Side-chain swaps in a nanobody designed against endoribonuclease YbeY

A tyrosine on a beta strand, set among phenylalanines and charged side chains, marked the site on the target, the endoribonuclease YbeY from Burkholderiales. All structures and outcomes were computed, not measured, and each effect came from comparing predicted interfaces.

Target sequence: MATELSLSVQYGVADARLPRWRLRRWVQYALAGAAGDGHAGLAGAELGLRLVGLAEGRRLNREFRGRDYATNVLTFEYGTGPDGVARGDIVVCVPVLAREAREQRKTLLDHAAHLTVHGTLHALGYDHIKAGEARRMEALETAVLARMGIADPYLAA

Starting nanobody: EVQVVESGGGLVQPGGSLRLSCAASGFQHQDKFIVEAWYRQAPGNQHERVAIILDWTYKMYRDSVKGRFTISRDNAKNTGYLQMNSLKSEDTAVYYCATIYPLRQGVGVDQNYWGQGTQVTVSS

Modelled complex:
């Protein structure tokens, strides 16, 4: 049925447009999409979601990915335990998110929804390094966003 | 074989302090990336994460405990800590630690371990 969600939201930066209920809703949609795509067996998901600024985002990307710039989203997959609960963390850099939304002519909310869904899927073990896996993950993201009335993020040239 | 044991729980008055410990044994000679998290569950409530520390440096806290709780880790002793100050009745729960060894390239998990829990009761 529906995957049981325990979501811890932490604000390294505050943003009134991104309240806990909205972030939780986006994560829940991603979980529902994953359940329909072969993750129906999860007993639950225990996820953290942290909103960060440029300095913290840059430090995290450098420290854990070896790249010295703030990226839009970082994910930390902790795996699914014998209890069937998937665990992970998602870090979203709000200034990068805002810049990308402007550059791509998207609303901040549509772009934040996309990055949150994307990060949630990565925390569940979805990967887009290889082209076939990337196509599957992108298709799922698009389907999840469509259920929320958000345009396909991969059609914009 | 790695085992994780929590300790330091107990009964305390509101405003009081406790320090929880999370001791891991049977695996301690590696320069591995280590994630340690504390979770809690009160009767009738969902299991919720309280704090997490990534590689003994980066820390994240649930908003309701930020400023009151501090997570830390002593890798020489293979032990993590949750310092809990200014305790409130809503902090009453069984507290669990988890020690997690993710793969360094960011995909997958080598091992994770859960303790049995330690009771914290905040009551007048």
């Amino acid at each position: 049925m529906a995957t049981e969600l325990s979501l811890s939201v932490q604000y390294g930066v505050a943003d009134a447009r991104l309240p806990r209920w909205r972030l939780r809703r986006w994560v829940q949609y991603a979980l529902a999409g994953a359940a329909g795509d072969g993750h129906a067996g999860l007993a639950g998901a225990e996820l953290g979601l942290r909103l960060v600024g440029l300095a913290e985002g840059r430090r995290l990307n450098r420290e854990f990915r070896g790249r010295d710039y703030a990226t839009n989203v970082l994910t930390f997959e902790y795996g699914t335990g014998p209890d069937g609960v998937a665990r992970g963390d998602i870090v979203v850099c709000v200034p990068v998110l805002a810049r990308e939304a402007r550059e791509q002519r998207k609303t901040l909310l549509d772009h934040a929804a996309h990055l949150t869904v994307h990060g949630t899927l990565h925390a569940l073990g979805y990967d887009h390094i290889k082209a076939g896996e990337a196509r599957r993950m992108e298709a799922l993201e698009t389907a999840v966003l469509a259920r929320m009335g958000i345009a396909d993020p991969y059609l914009a040239a | 074989e790695v085992q994780v044991v929590e300790s330091g729980g107990g009964l305390v008055q509101p405003g009081g302090s406790l320090r929880l410990s999370c001791a891991a044994s049977g695996f301690q000679h590696q320069d591995k990336f280590i994630v340690e998290a504390w979770y809690r569950q009160a009767p009738g409530n969902q299991h919720e994460r309280v704090a997490i520390i990534l590689d003994w440096t980066y820390k994240m806290y649930r908003d309701s405990v930020k400023g009151r709780f501090t997570i830390s880790r002593d890798n020489a002793k293979n032990t993590g800590y949750l310092q809990m100050n200014s305790l409130k009745s809503e902090d009453t729960a069984v507290y669990y630690c988890a020690t997690i060894y993710p793969l360094r390239q960011g995909v997958g998990v080598d091992q994770n371990y859960w303790g049995q829990g330690t009771q914290v009761t905040v009551s007048s």

Residues were numbered sequentially along each chain, not by an antibody scheme. In the starting model, the binder's CDR2 lay against the target helix bearing E56 and F64 and the strands beside it, while CDR3 reached target E77 and Y78. Every swap was made in the binder, and each candidate was compared with the baseline, the best design up to that point.

The first candidate carried D55->V in CDR2, where the aspartate had rested on target F64, close to the like charge of E63. Predicted binding was reduced. The complex could not be modelled with confidence, so it was unclear why removing an apparent repulsion did not help.

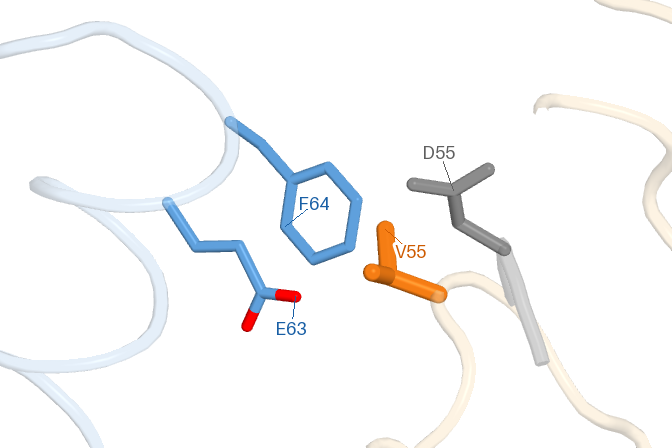
D55->V is shown near target E63 and F64, with the old side chain gray, the new one orange and target residues blue. Each close-up shows one of several predicted models, with close polar atoms joined by dashes; some don't hold up in repeat predictions, and the text doesn't count them.

L54->Y replaced a CDR2 leucine that lay against target F76. The result was a predicted loss, with no reliable placement of the binder. A larger ring with a polar tip may have fitted poorly against this hydrophobic surface.

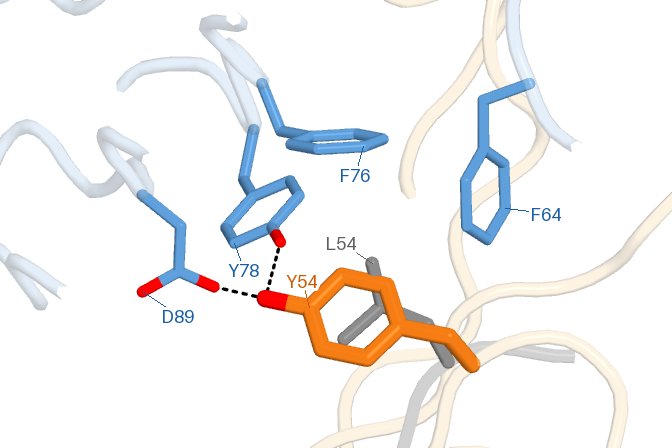
L54->Y is shown with target F64, F76, Y78 and D89.

D110->F changed a CDR3 aspartate that had no consistent contact with the target. Predicted binding improved, and the candidate became the baseline. The binder shifted, setting the new ring against target F64, F76 and Y78, while the backbones of binder F110 and G108 hydrogen-bonded to that of target E77. Binder V109 lost its contact with target Y78. The aromatic patch probably favored a ring it could bury over a carboxylate that needed water.

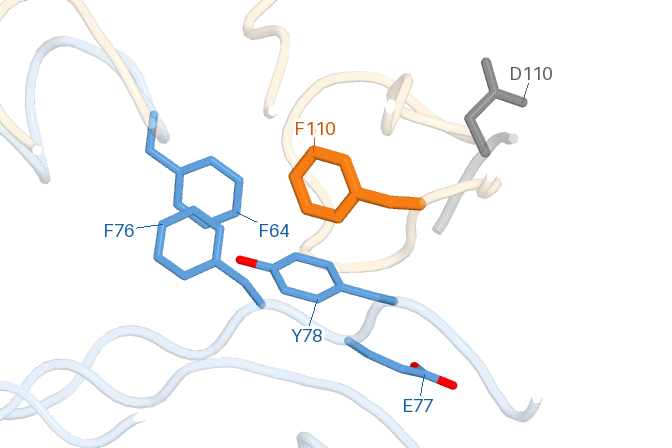
D110->F is shown with target F64, F76, E77 and Y78.

The next candidate combined F33->Y, L54->W and D55->I. In the baseline, F33 of CDR1 touched target E63, F64 and F76, L54 touched target F76, and D55 had no steady partner. Predicted binding was greatly reduced, and no dependable model emerged. Larger side chains may have crowded the aromatic patch, but the loss could not be assigned to one swap.

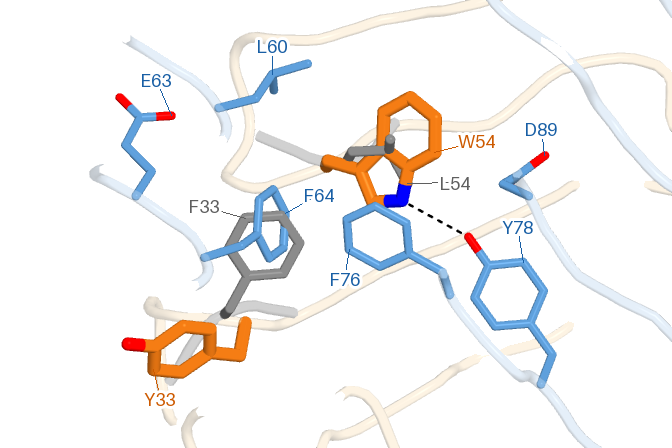
L54->W and F33->Y are shown with target L60, E63, F64, F76, Y78 and D89.

M60->I altered a CDR2 methionine lying across target Q10 and R50. A predicted loss followed, and the binder's position became uncertain. Isoleucine branches next to the backbone and perhaps could not follow the strand surface as flexible methionine did.

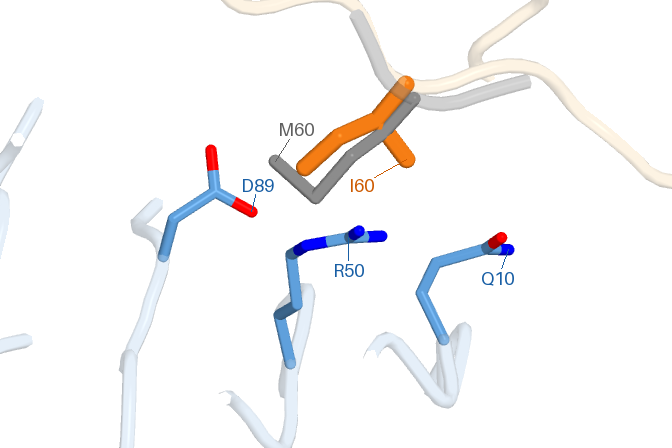
M60->I is shown with target Q10, R50 and D89.

K59->A shortened a CDR2 lysine with no stable target contact. Predicted binding was reduced. The alanine also lacked a partner, but binder D55 now sat near the like charge of target E63. Any effect was probably indirect.

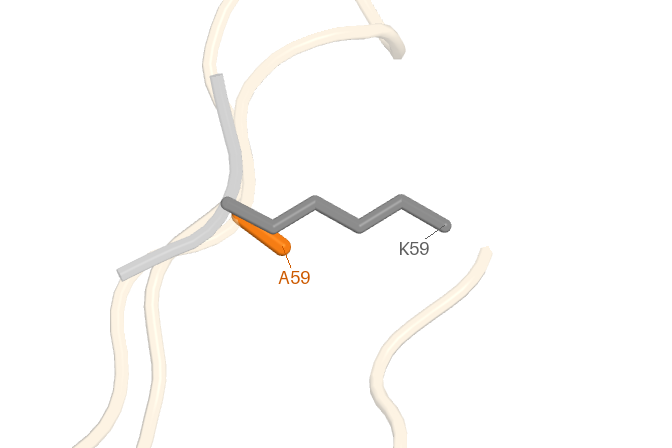
K59->A is shown, with no target residue close enough to draw.

T57->D put an acid in place of a CDR2 threonine that leaned on target R59. The predicted loss was large, and the model settled on no clear arrangement. An aspartate might have been expected to pair with the arginine, so the contacts did not explain the result.

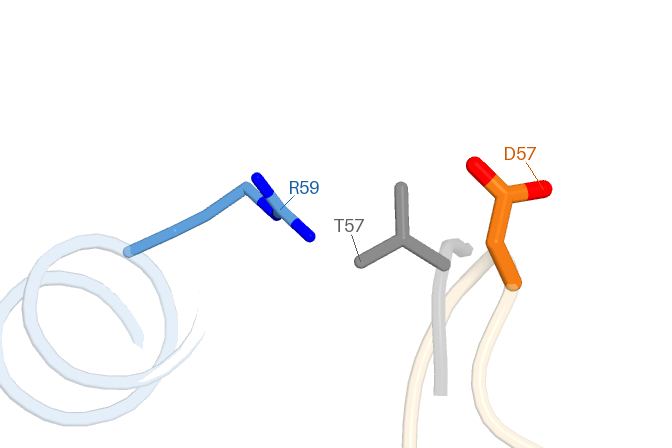
T57->D is shown with target R59.

F110->L exchanged the ring that contacted target F64, F76 and Y78 for an aliphatic side chain. Predicted binding fell sharply, leaving no trustworthy complex. Hydrophobicity alone seemed insufficient here, and the patch probably needed the breadth and flat face of a ring.

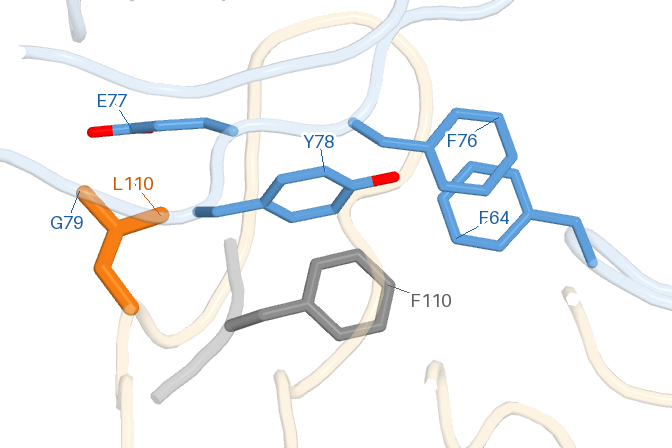
F110->L is shown with target F64, F76, E77, Y78 and G79.

V35->A, Y61->L and N112->R were tested together. Binder V35 had touched target Y78, Y61 had made a backbone hydrogen bond to target Q10, and N112 had bonded to the backbone of target Y78. The candidate showed a large predicted loss and could not be placed reliably. Weaker packing and hydrogen bonding around target Y78 were plausible causes, although the swaps were not separated.

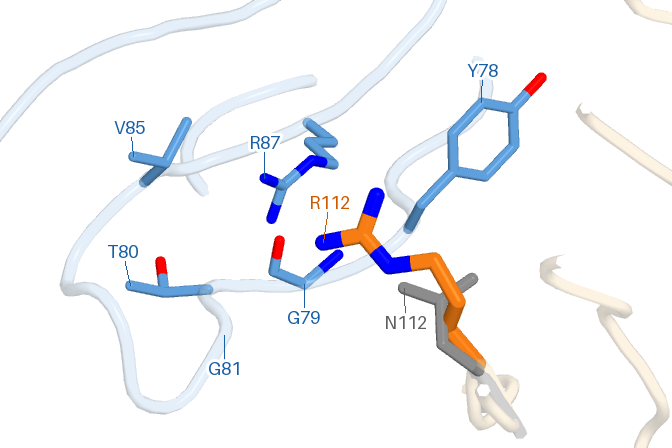
N112->R is shown with target Y78, G79, T80, G81, V85 and R87.

G108->R added a long side chain to the CDR3 glycine whose backbone paired with that of target E77. Predicted binding was reduced. The arginine only grazed target T75, E77 and H122, and the backbone bond disappeared. New contacts elsewhere, including binder L54 on target F64, did not compensate. Glycine probably allowed the close approach that the pairing required.

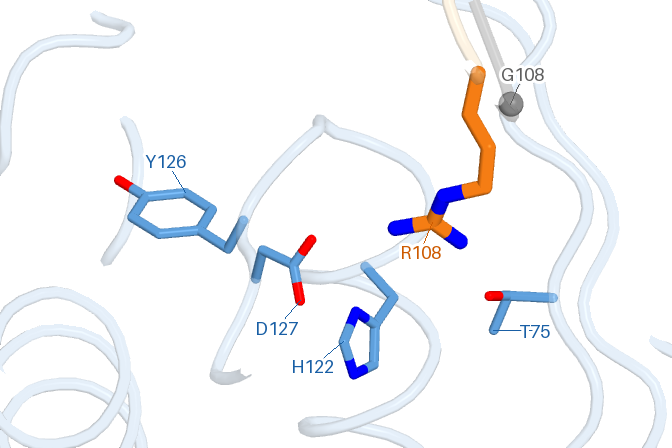
G108->R is shown with target T75, H122, Y126 and D127.

M60->H placed a ring where methionine had spanned target Q10 and R50. Predicted binding was greatly reduced, with no well-defined complex. Like the isoleucine result, this suggested that the surface preferred a flexible, unbranched chain.

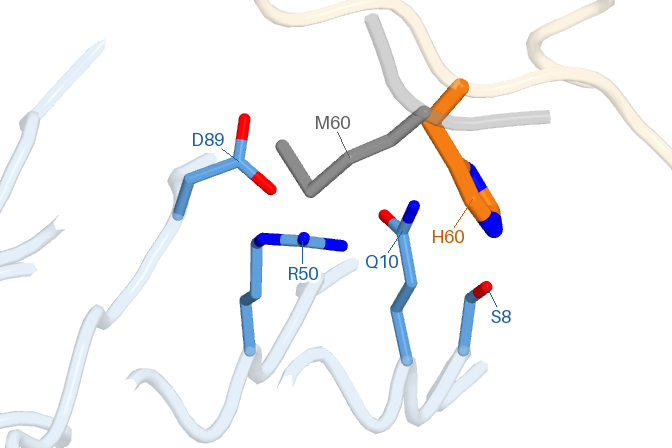
M60->H is shown with target S8, Q10, R50 and D89.

Y58->S removed a CDR2 ring that had lain on E56 and L60 of the target helix. The predicted gain was large, and this candidate became the baseline. Serine kept the contact with target L60 and hydrogen-bonded to E56 and R59. Binder D55 gained a salt bridge to target R59, though it was also near E63, and binder K59 made a backbone hydrogen bond to target R50. Binder W114 moved off target R87. The smaller residue probably let the loop settle against the helix and reach its charged groups.

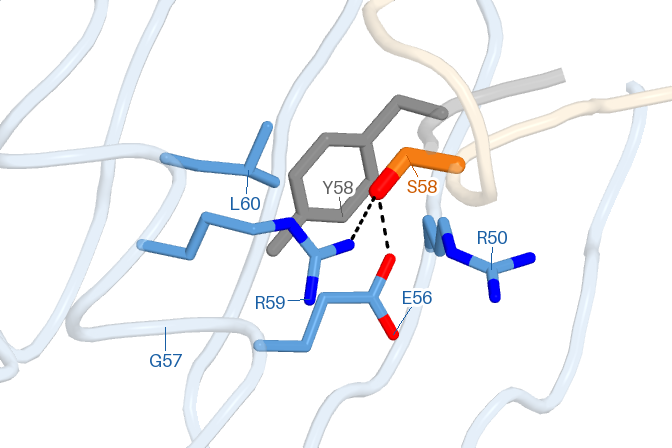
Y58->S is shown with target R50, E56, G57, R59 and L60.

Another candidate combined D55->N, S58->D and G108->S. Binder D55 had formed the salt bridge to target R59, S58 had bonded to target E56 and R59, and G108 had paired with the backbone of target E77. A large predicted loss resulted, without a credible binding geometry. Removal of the salt bridge, an acid beside target E56 or a less flexible CDR3 could each have contributed.

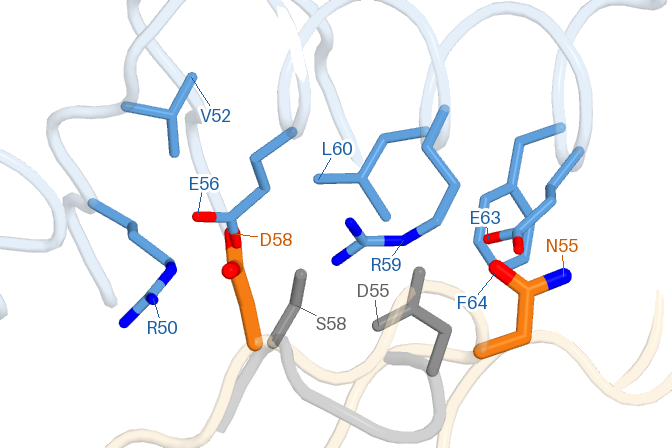
S58->D and D55->N are shown with target residues including E56, R59, L60 and E63.

T57->R, S58->T and I100->L were introduced together. Binder T57 had hydrogen-bonded to target R59, S58 had bonded to target E56 and R59 while touching L60, and I100 of CDR3 had rested on target Y78. Predicted binding improved, and all three swaps entered the baseline. T58 kept the serine's contacts and added packing against target R50, L100 stayed on target Y78, and R57 lay along target R59 despite their shared charge. Binder L54 gained target F64, whereas K59 lost its bond to target R50 and M60 withdrew from target G48 and D89. Threonine's extra methyl may have helped, but this candidate alone could not show which swap mattered.

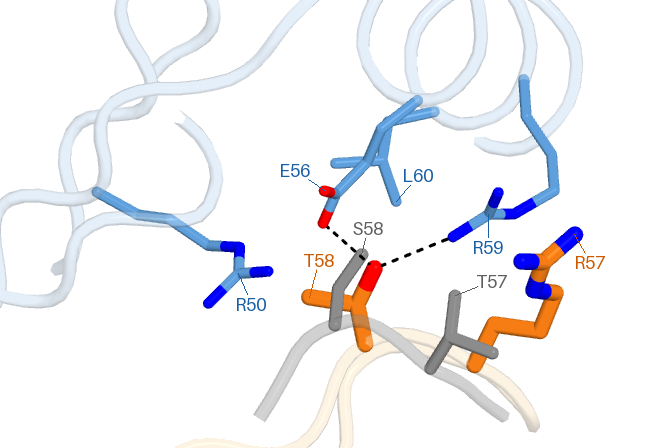
S58->T and T57->R are shown with target R50, E56, R59 and L60.

T58->S reversed one of those swaps, trimming the threonine that touched target R50 and L60 and bonded to E56 and R59. Predicted binding was reduced. Serine retained the hydrogen bonds but no longer reached target R50, and packing on the aromatic patch rearranged, with binder V35 and L54 leaving target F64. This comparison isolated the methyl group and suggested that it filled useful space. The separate effects of binder R57 and L100 remained unknown.

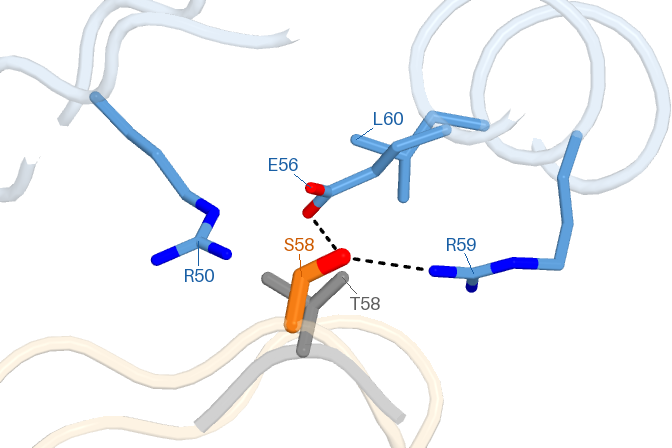
T58->S is shown with target R50, E56, R59 and L60.

P102->L replaced a CDR3 proline that had no regular target partner. The outcome was a predicted loss. Leucine merely brushed target F64, and although binder Q105 reached target R65 and G106 paired with the backbone of target F64, binder L54 lost its contact with that ring. The proline may have held the loop in a more suitable shape.

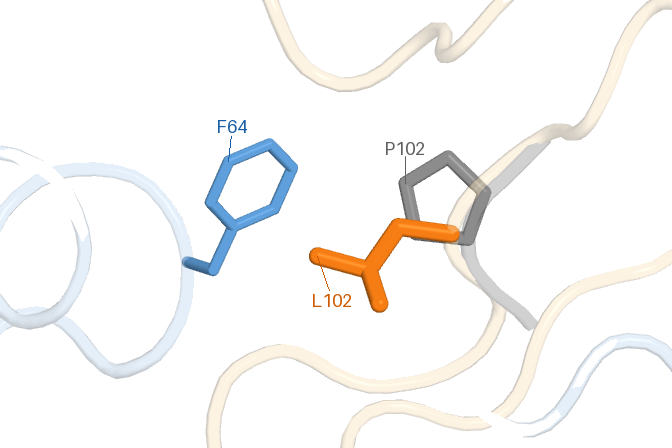
P102->L is shown with target F64.

K59->A was tested again on the newer baseline, where the lysine made glancing contact with target R50. Predicted binding was reduced. Alanine made similarly faint contact. Binder W56 gained target R59 and E63 and M60 regained target D89, but binder V35 and L54 came away from target F64. The loss in both backgrounds suggested that the lysine supported the arrangement of CDR2, though no direct contact explained it.

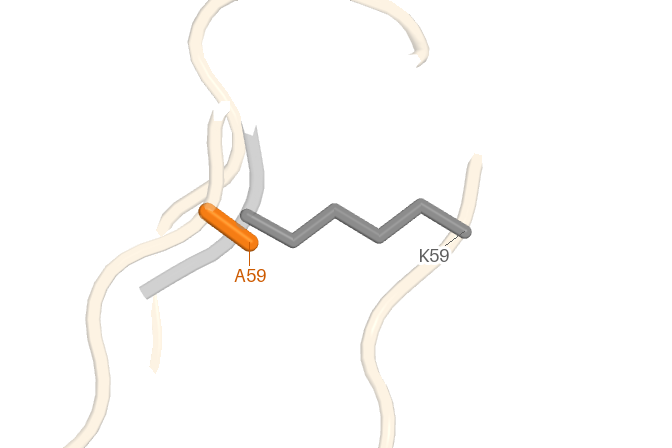
K59->A is shown on the newer baseline, with no target residue near enough to draw.

V109->R changed a CDR3 valine that sat against target E77. Predicted binding was essentially unchanged, and the baseline was retained. Arginine kept the contact and added a salt bridge to the same glutamate. The cost of desolvating the charges and ordering a long side chain may have offset the attraction.

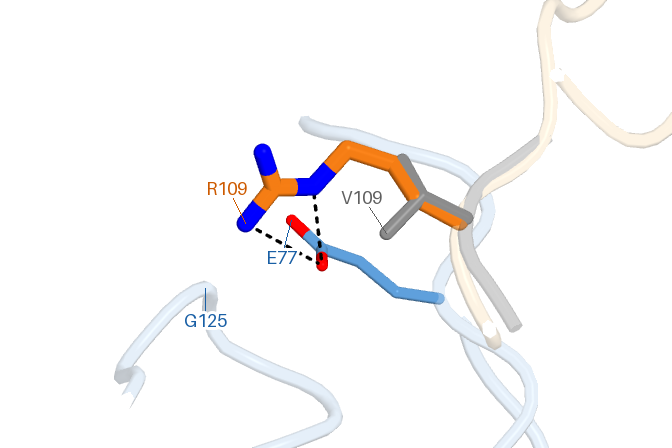
V109->R is shown with target E77 and G125.

The best design overall carried T57->R, Y58->T, I100->L and D110->F relative to the start. Its predicted binding was greatly improved, and its interface was modelled with confidence.

Final nanobody: EVQVVESGGGLVQPGGSLRLSCAASGFQHQDKFIVEAWYRQAPGNQHERVAIILDWRTKMYRDSVKGRFTISRDNAKNTGYLQMNSLKSEDTAVYYCATLYPLRQGVGVFQNYWGQGTQVTVSS

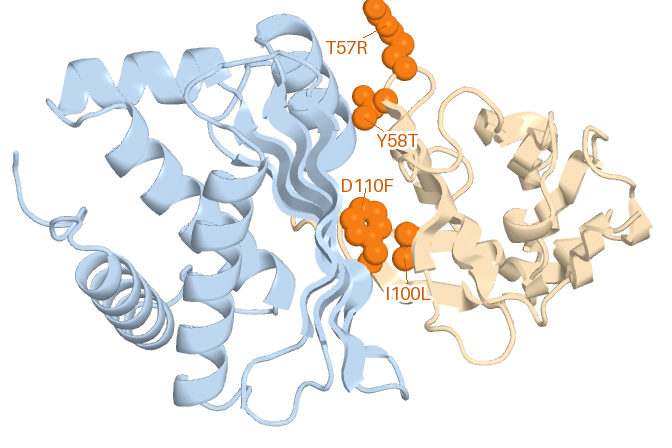
The final complex is shown with the target pale blue, the binder pale orange and the side chains that differ from the start as orange spheres.

The predictions favored a binder that engaged two neighboring surfaces. The aromatic patch of target F64, F76 and Y78 was best met by phenylalanine at binder position 110, surrounded by the hydrophobic F33, V35, I52, L54 and L100, with glycine at 108 allowing backbone pairing with target E77. The helix face of target E56, R59 and L60 favored a small hydroxyl-bearing residue at binder position 58, threonine ahead of serine and both well ahead of tyrosine, alongside an aspartate at 55 paired with target R59. On the strands, flexible binder M60 covered target Q10 and R50, and framework R49 formed a salt bridge with target D89.

The predictions disfavored a bulky ring at binder position 54, valine at 55, aspartate at 57, branched or cyclic side chains at 60, arginine at 108 and leucine at 110. They also favored keeping binder K59 and P102, although these had little contact with the target. Charge matching alone was a poor guide, since an acid placed beside target R59 brought a large predicted loss and a new salt bridge to target E77 brought no predicted gain.